# Reshaping a nanobody against an N-acetyltransferase

We start with a 126-residue nanobody set against an N-acetyltransferase from Verrucomicrobiota. Every structure and binding effect described here is predicted, not measured.

Target sequence: MREDIVIRAAEQKDLPGILRIYNEAVLNTTATYDYEPRTLEHRQLWFEDHLRINFPIYVAESTDGEILGWSSLSRYHDRQGFQFTAENSVYVATNCRGQGIGFSLLNPLIAAAKLLNLHAIIAAVDAENRVSIRLHERLGFKVVAHFPQVGFKFGRWLDMIYLQILLPEVNPTNNEPIG

Starting nanobody: QVQLVESGGGLVQAGDSLRLSCAASGRTFNILAMAWFRQAPGKEREFVAAIGWKGGATYYADSVRGRFTISKDNAKNTVNLRMNSLKSEDTAIYYCAAGPVLNIKDINEPKGYEYWGQGTQVTVSS

The nanobody's CDR1 loop reaches from target Leu51 and Asn54 to a helix bearing Ala112, Leu115 and Leu116. CDR2 hydrogen-bonds to the backbone of target Leu115, while CDR3 rests against that leucine and target Tyr58. Numbering is sequential along each chain rather than by an antibody scheme. All mutations are in the nanobody, each made on the best design so far, the parent.

## Isoleucine 104 to valine

Problem: Ile104 in CDR3 rests on target Leu115. After it becomes valine, how well does the nanobody bind?

Solution: Probably less well, so the parent stays. Val104 meets target Ala111 instead, suggesting that the shorter side chain cannot cover the leucine.

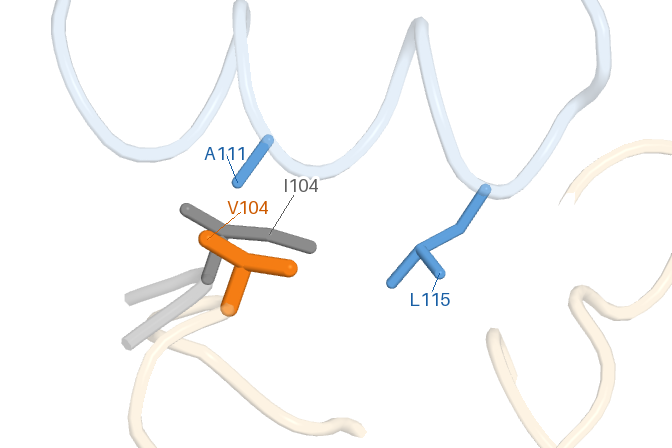
Isoleucine 104 to valine, with the old side chain gray, the new one orange, and target Ala111 and Leu115 blue. Here and below, any dashes link polar atoms that lie close in one sampled model; the discussion ignores those that don't recur across predictions.

## Glycine 52 to tryptophan

Problem: Gly52 in CDR2 grazes target Leu115. Is a tryptophan mutant predicted to gain or lose affinity?

Solution: It likely loses a great deal, and we keep glycine. No reliable pose emerges, perhaps because the bulky indole has no room beside the helix.

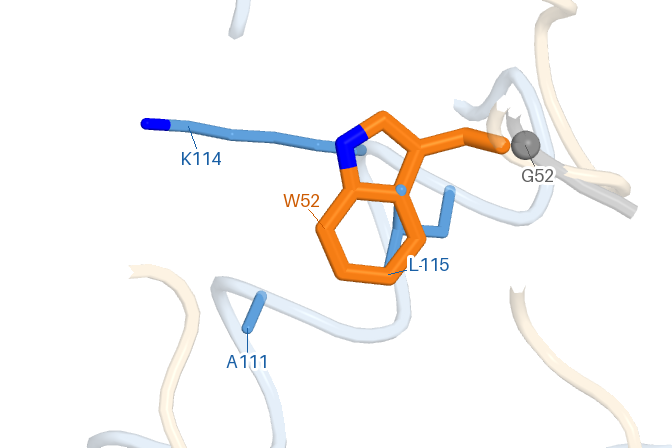
Glycine 52 to tryptophan, overlaid on the parent's pose beside target Ala111, Lys114 and Leu115.

## Leucine 32 to phenylalanine, asparagine 103 to phenylalanine

Problem: Leu32 in CDR1 contacts target Ala112, Leu115 and Leu116, while Asn103 in CDR3 brushes target Asn107. With phenylalanine at both positions, how does binding compare with the parent's?

Solution: It is predicted to be far worse, and neither mutation stays. The mutant cannot be placed with confidence, so we have no contacts to explain the loss or divide the blame.

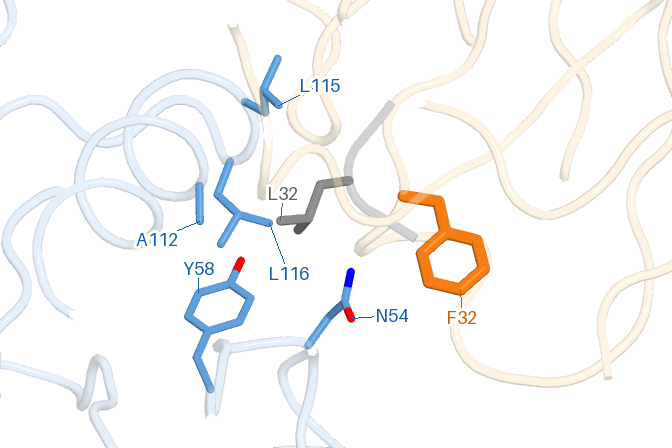
Leucine 32 to phenylalanine, overlaid on the parent's pose near target Ala112, Leu115 and Leu116.

## Asparagine 30 to glycine, valine 101 to isoleucine

Problem: Asn30 in CDR1 touches target Ala9, and its backbone hydrogen-bonds to target Asn54. Val101 in CDR3 lies against target Leu115. After both mutations, how well does the nanobody bind?

Solution: Probably better, and this mutant becomes the parent. Gly30 keeps the backbone bond but leaves target Ala9, and Ile101 still covers target Leu115. Glycine may ease the loop's geometry, or isoleucine may bury more surface; we cannot credit either alone.

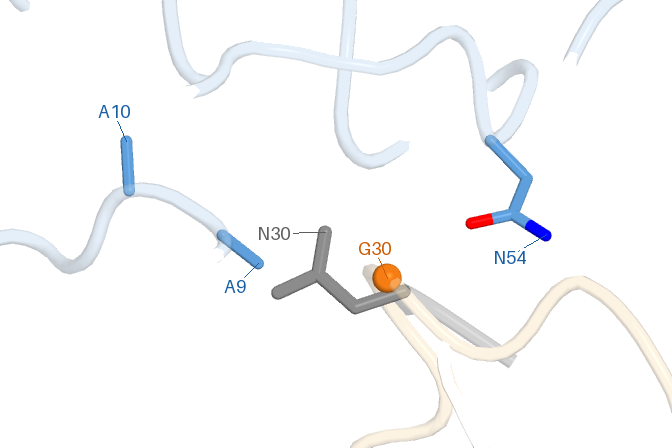
Asparagine 30 to glycine, near target Ala9, Ala10 and Asn54.

## Phenylalanine 29 to tyrosine

Problem: In this parent, Phe29 of CDR1 sits among target Phe47, His50, Leu51 and Ile57. Is a tyrosine mutant expected to gain or lose affinity?

Solution: It likely gains, and we carry it forward. Tyr29 lies against target His50, Leu51 and Asn54 and hydrogen-bonds to the target backbone at Phe55 and Ile57. The added hydroxyl plausibly anchors the ring.

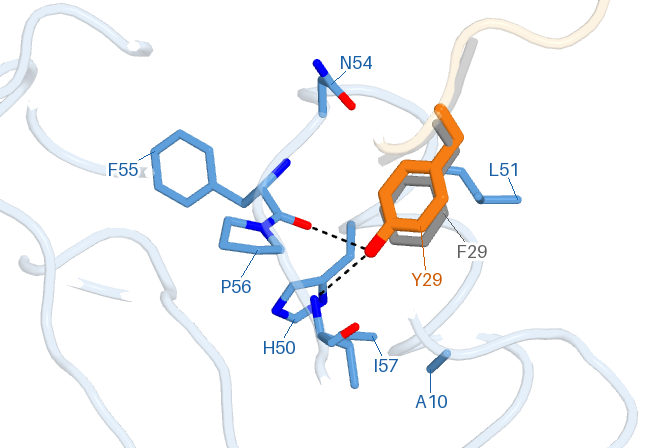
Phenylalanine 29 to tyrosine, among target His50, Leu51, Asn54, Phe55 and Ile57.

## Asparagine 103 to arginine

Problem: Asn103 only skims target Asn107 and Ala111. With arginine there, how does the mutant compare with the parent?

Solution: It is expected to bind comparably, so asparagine stays. Arg103 hardly reaches target Ala111. Nanobody Ile104 gains contact with that alanine, while Tyr29 loses its bond to target Phe55, changes that may offset each other.

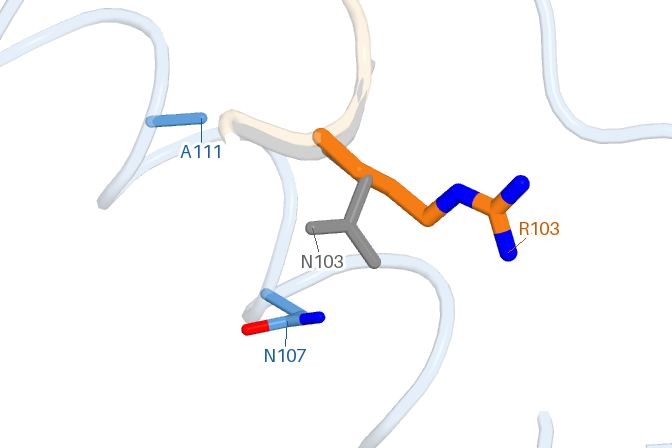
Asparagine 103 to arginine, beside target Asn107 and Ala111.

## Alanine 33 to isoleucine, leucine 102 to valine

Problem: Ala33 in CDR1 lightly touches target Leu115, and Leu102 in CDR3 leans on target Tyr58 and Pro108. After both mutations, how well does the nanobody bind?

Solution: Probably much less well, so both are dropped. Ile33 presses on target Leu115, and Val102 meets target Ile7, Arg8, Ala9 and Tyr58. The pose shifts and, despite new contacts elsewhere, Tyr29 loses target His50, Asn54 and its bond to Phe55. Either mutation might cause the displacement.

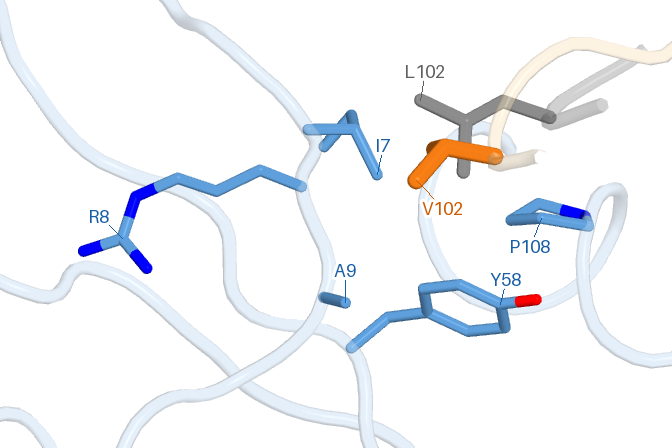
Leucine 102 to valine, with target Ile7, Arg8, Ala9, Tyr58 and Pro108.

## Leucine 32 to glycine

Problem: Leu32 covers target Ala112, Leu115 and Leu116. With glycine in its place, is the mutant predicted to gain or lose affinity?

Solution: Its predicted affinity falls, and the parent stands. Gly32 scarcely reaches target Leu115, the pose moves, and both Tyr29 and Gly30 lose interactions with target Asn54. Leucine's nonpolar bulk seems to steady the loop.

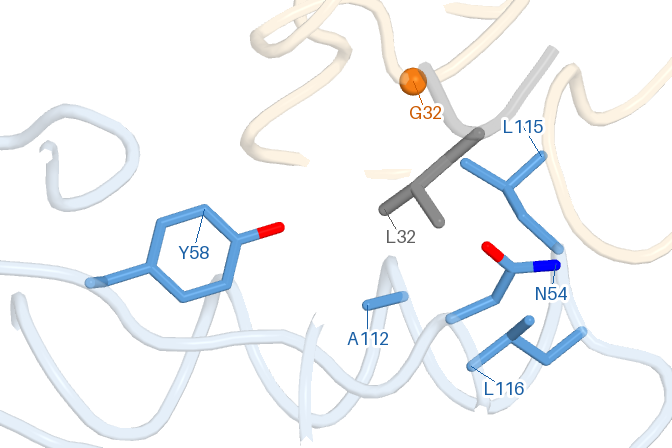
Leucine 32 to glycine, near target Asn54, Ala112, Leu115 and Leu116.

## Tyrosine 29 to lysine

Problem: Tyr29 contacts target His50, Leu51 and Asn54 and bonds to the backbone of Phe55 and Ile57. How does a lysine mutant compare with the parent?

Solution: Its predicted binding is far worse, so tyrosine stays. Lys29 retains only target Leu51, and nanobody Trp53 loses target Leu116. A flexible, charged chain apparently replaces neither ring nor hydroxyl.

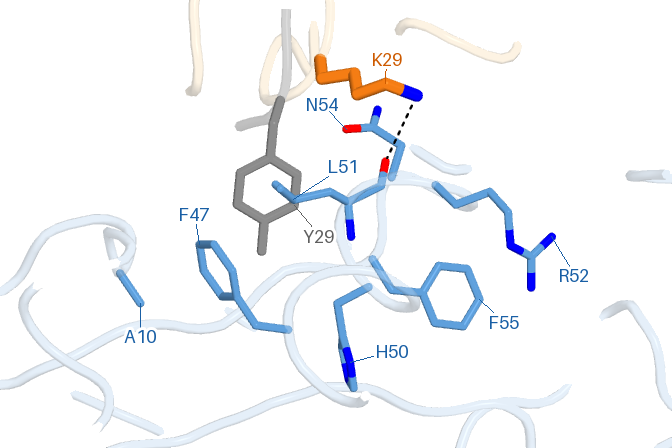
Tyrosine 29 to lysine, among target His50, Leu51, Asn54 and Phe55.

## Tyrosine 29 to threonine

Problem: Take the same Tyr29, with its ring contacts and two backbone partners. After it becomes threonine, how well does the nanobody bind?

Solution: Probably less well, and the parent is unchanged. Thr29 holds only target Leu51, and Trp53 again loses target Leu116. Threonine has a hydroxyl, but presumably on too short a stalk to reach the target backbone.

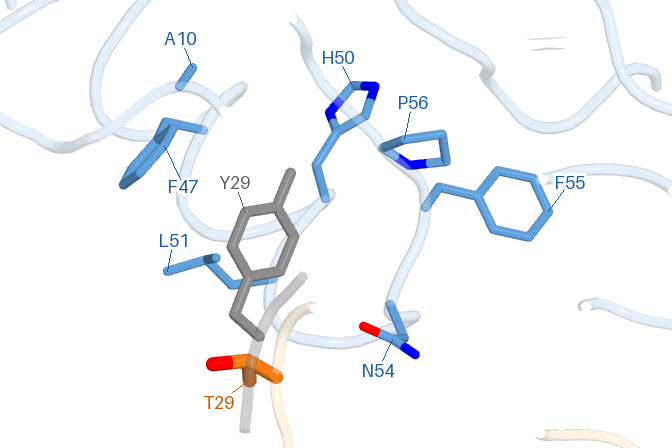
Tyrosine 29 to threonine, near target His50, Leu51, Asn54 and Phe55.

## Leucine 32 to arginine, alanine 33 to valine

Problem: Leu32 sits on target Ala112, Leu115 and Leu116, with Ala33 grazing Leu115. Is this double mutant expected to gain or lose affinity?

Solution: It likely loses heavily, and we keep neither mutation. Arg32 leaves the helix for target Pro56 and a hydrogen bond to the Asn54 backbone, while Val33 meets target Leu115. Nanobody Tyr29, Ile31 and Trp53 each lose an interaction. Charge may suit this nonpolar patch poorly, though valine could contribute.

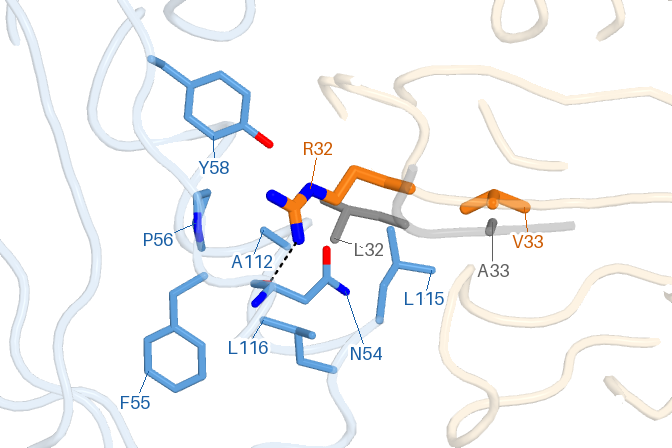
Leucine 32 to arginine and alanine 33 to valine, near target Asn54, Pro56 and Leu115.

## Isoleucine 31 to valine

Problem: Ile31 in CDR1 hydrogen-bonds through its backbone to target Asn54. With valine there, how does the mutant compare with the parent?

Solution: Modelled binding is comparable, and isoleucine stays. The pose shifts, but Val31 keeps the bond, which may explain why trimming the side chain matters little.

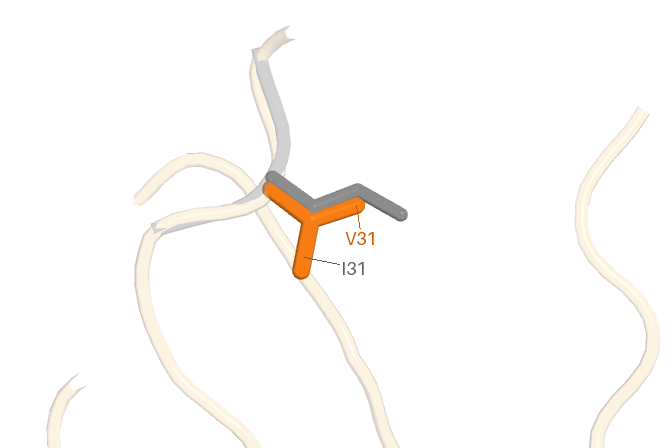
Isoleucine 31 to valine, with no target residue close enough to draw.

## Leucine 32 to tyrosine

Problem: Leu32 still rests against target Ala112, Leu115 and Leu116. After it becomes tyrosine, how well does the nanobody bind?

Solution: Probably better, making this the new parent. Tyr32 keeps those contacts, adds target Asn54 and Pro56, and hydrogen-bonds to the Asn54 backbone. Nanobody Tyr29 also gains packing against target Phe55. Tyrosine seems to reach a polar partner without abandoning the nonpolar patch.

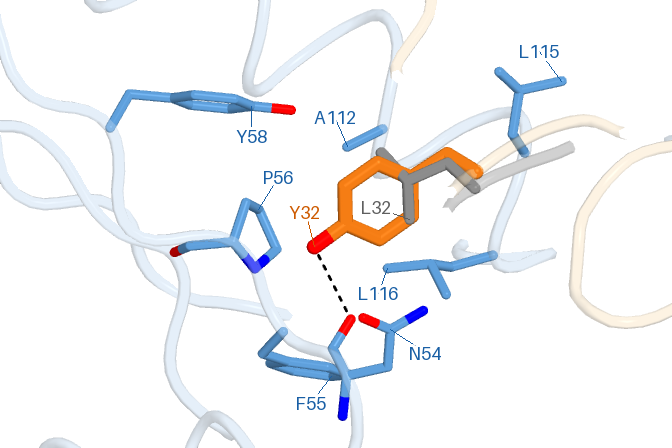
Leucine 32 to tyrosine, among target Asn54, Pro56, Ala112, Leu115 and Leu116.

## Tyrosine 29 to glycine

Problem: Tyr29 now touches target His50, Leu51, Asn54 and Phe55 and retains both hydrogen bonds. Is a glycine mutant predicted to gain or lose affinity?

Solution: It likely loses, so tyrosine remains. Gly29 merely brushes target Asn54, and nanobody Trp53 loses contact with that residue. Removing the ring probably leaves its site unfilled.

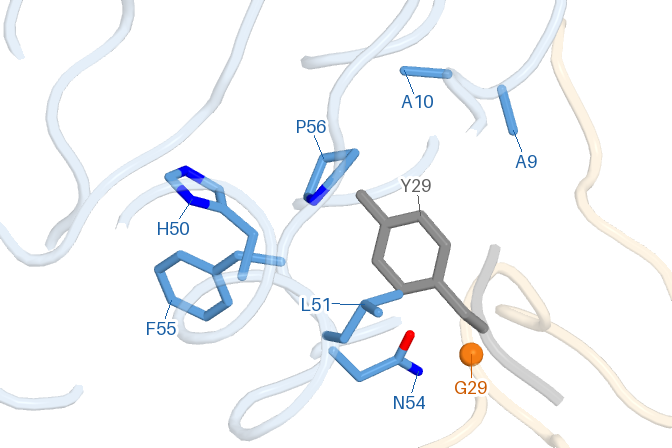
Tyrosine 29 to glycine, near target His50, Leu51, Asn54 and Phe55.

## Isoleucine 31 to asparagine, tyrosine 32 to leucine

Problem: Ile31 and Tyr32 both hydrogen-bond to target Asn54, and Tyr32 also spans target Pro56 and the Leu115 helix. Following both mutations, how does binding compare with the parent's?

Solution: It is predicted to be far worse, and the parent stays. Asn31 bonds to the target's Asn54 backbone, but the pose shifts, Leu32 finds no stable contact, and Tyr29 leaves target His50, Leu51 and Asn54. Leucine sat on the helix in earlier parents, so asparagine may share responsibility.

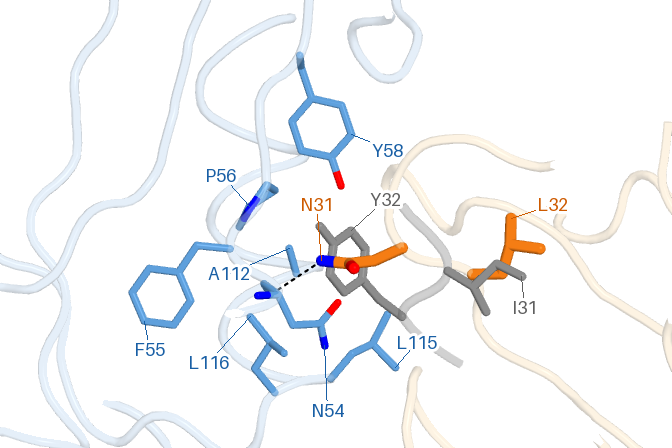
Isoleucine 31 to asparagine and tyrosine 32 to leucine, near target Asn54, Pro56 and Leu115.

## What this target wants

The best design carries phenylalanine 29 to tyrosine, asparagine 30 to glycine, leucine 32 to tyrosine and valine 101 to isoleucine. It is predicted to bind far better than the start, with a confidently modelled interface.

Final nanobody: QVQLVESGGGLVQAGDSLRLSCAASGRTYGIYAMAWFRQAPGKEREFVAAIGWKGGATYYADSVRGRFTISKDNAKNTVNLRMNSLKSEDTAIYYCAAGPILNIKDINEPKGYEYWGQGTQVTVSS

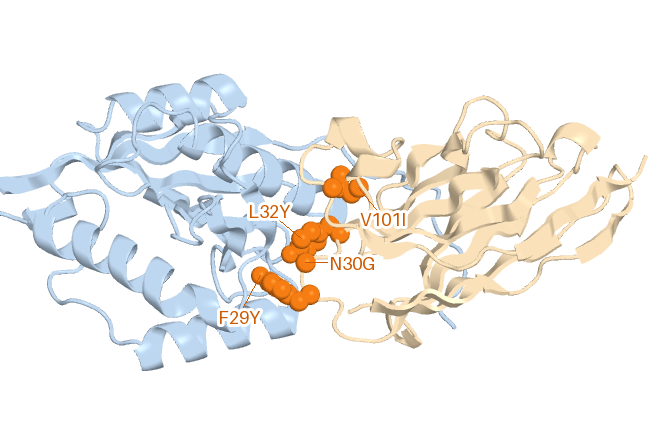
The final complex, with the target pale blue, the nanobody pale orange and the changed side chains as orange spheres.

The predictions favor tyrosines at nanobody positions 29 and 32, each combining ring packing with hydrogen bonding to the target backbone. Between them, positions 30 and 31 hold target Asn54 through their own backbones, and 31 tolerates valine. Nanobody Trp53 and Lys54 bond to the backbone of target Leu115, nonpolar Ile101 and Ile104 pack against that leucine, and Leu102 covers target Tyr58 and Pro108. Gly30 and Ile101 are supported only as a pair.

The predictions disfavor lysine or small residues at 29, glycine at 32, tryptophan at 52 and a shorter side chain at 104. Larger residues at 33, and arginine or phenylalanine at 32, also deserve caution, although they appear only in double mutants.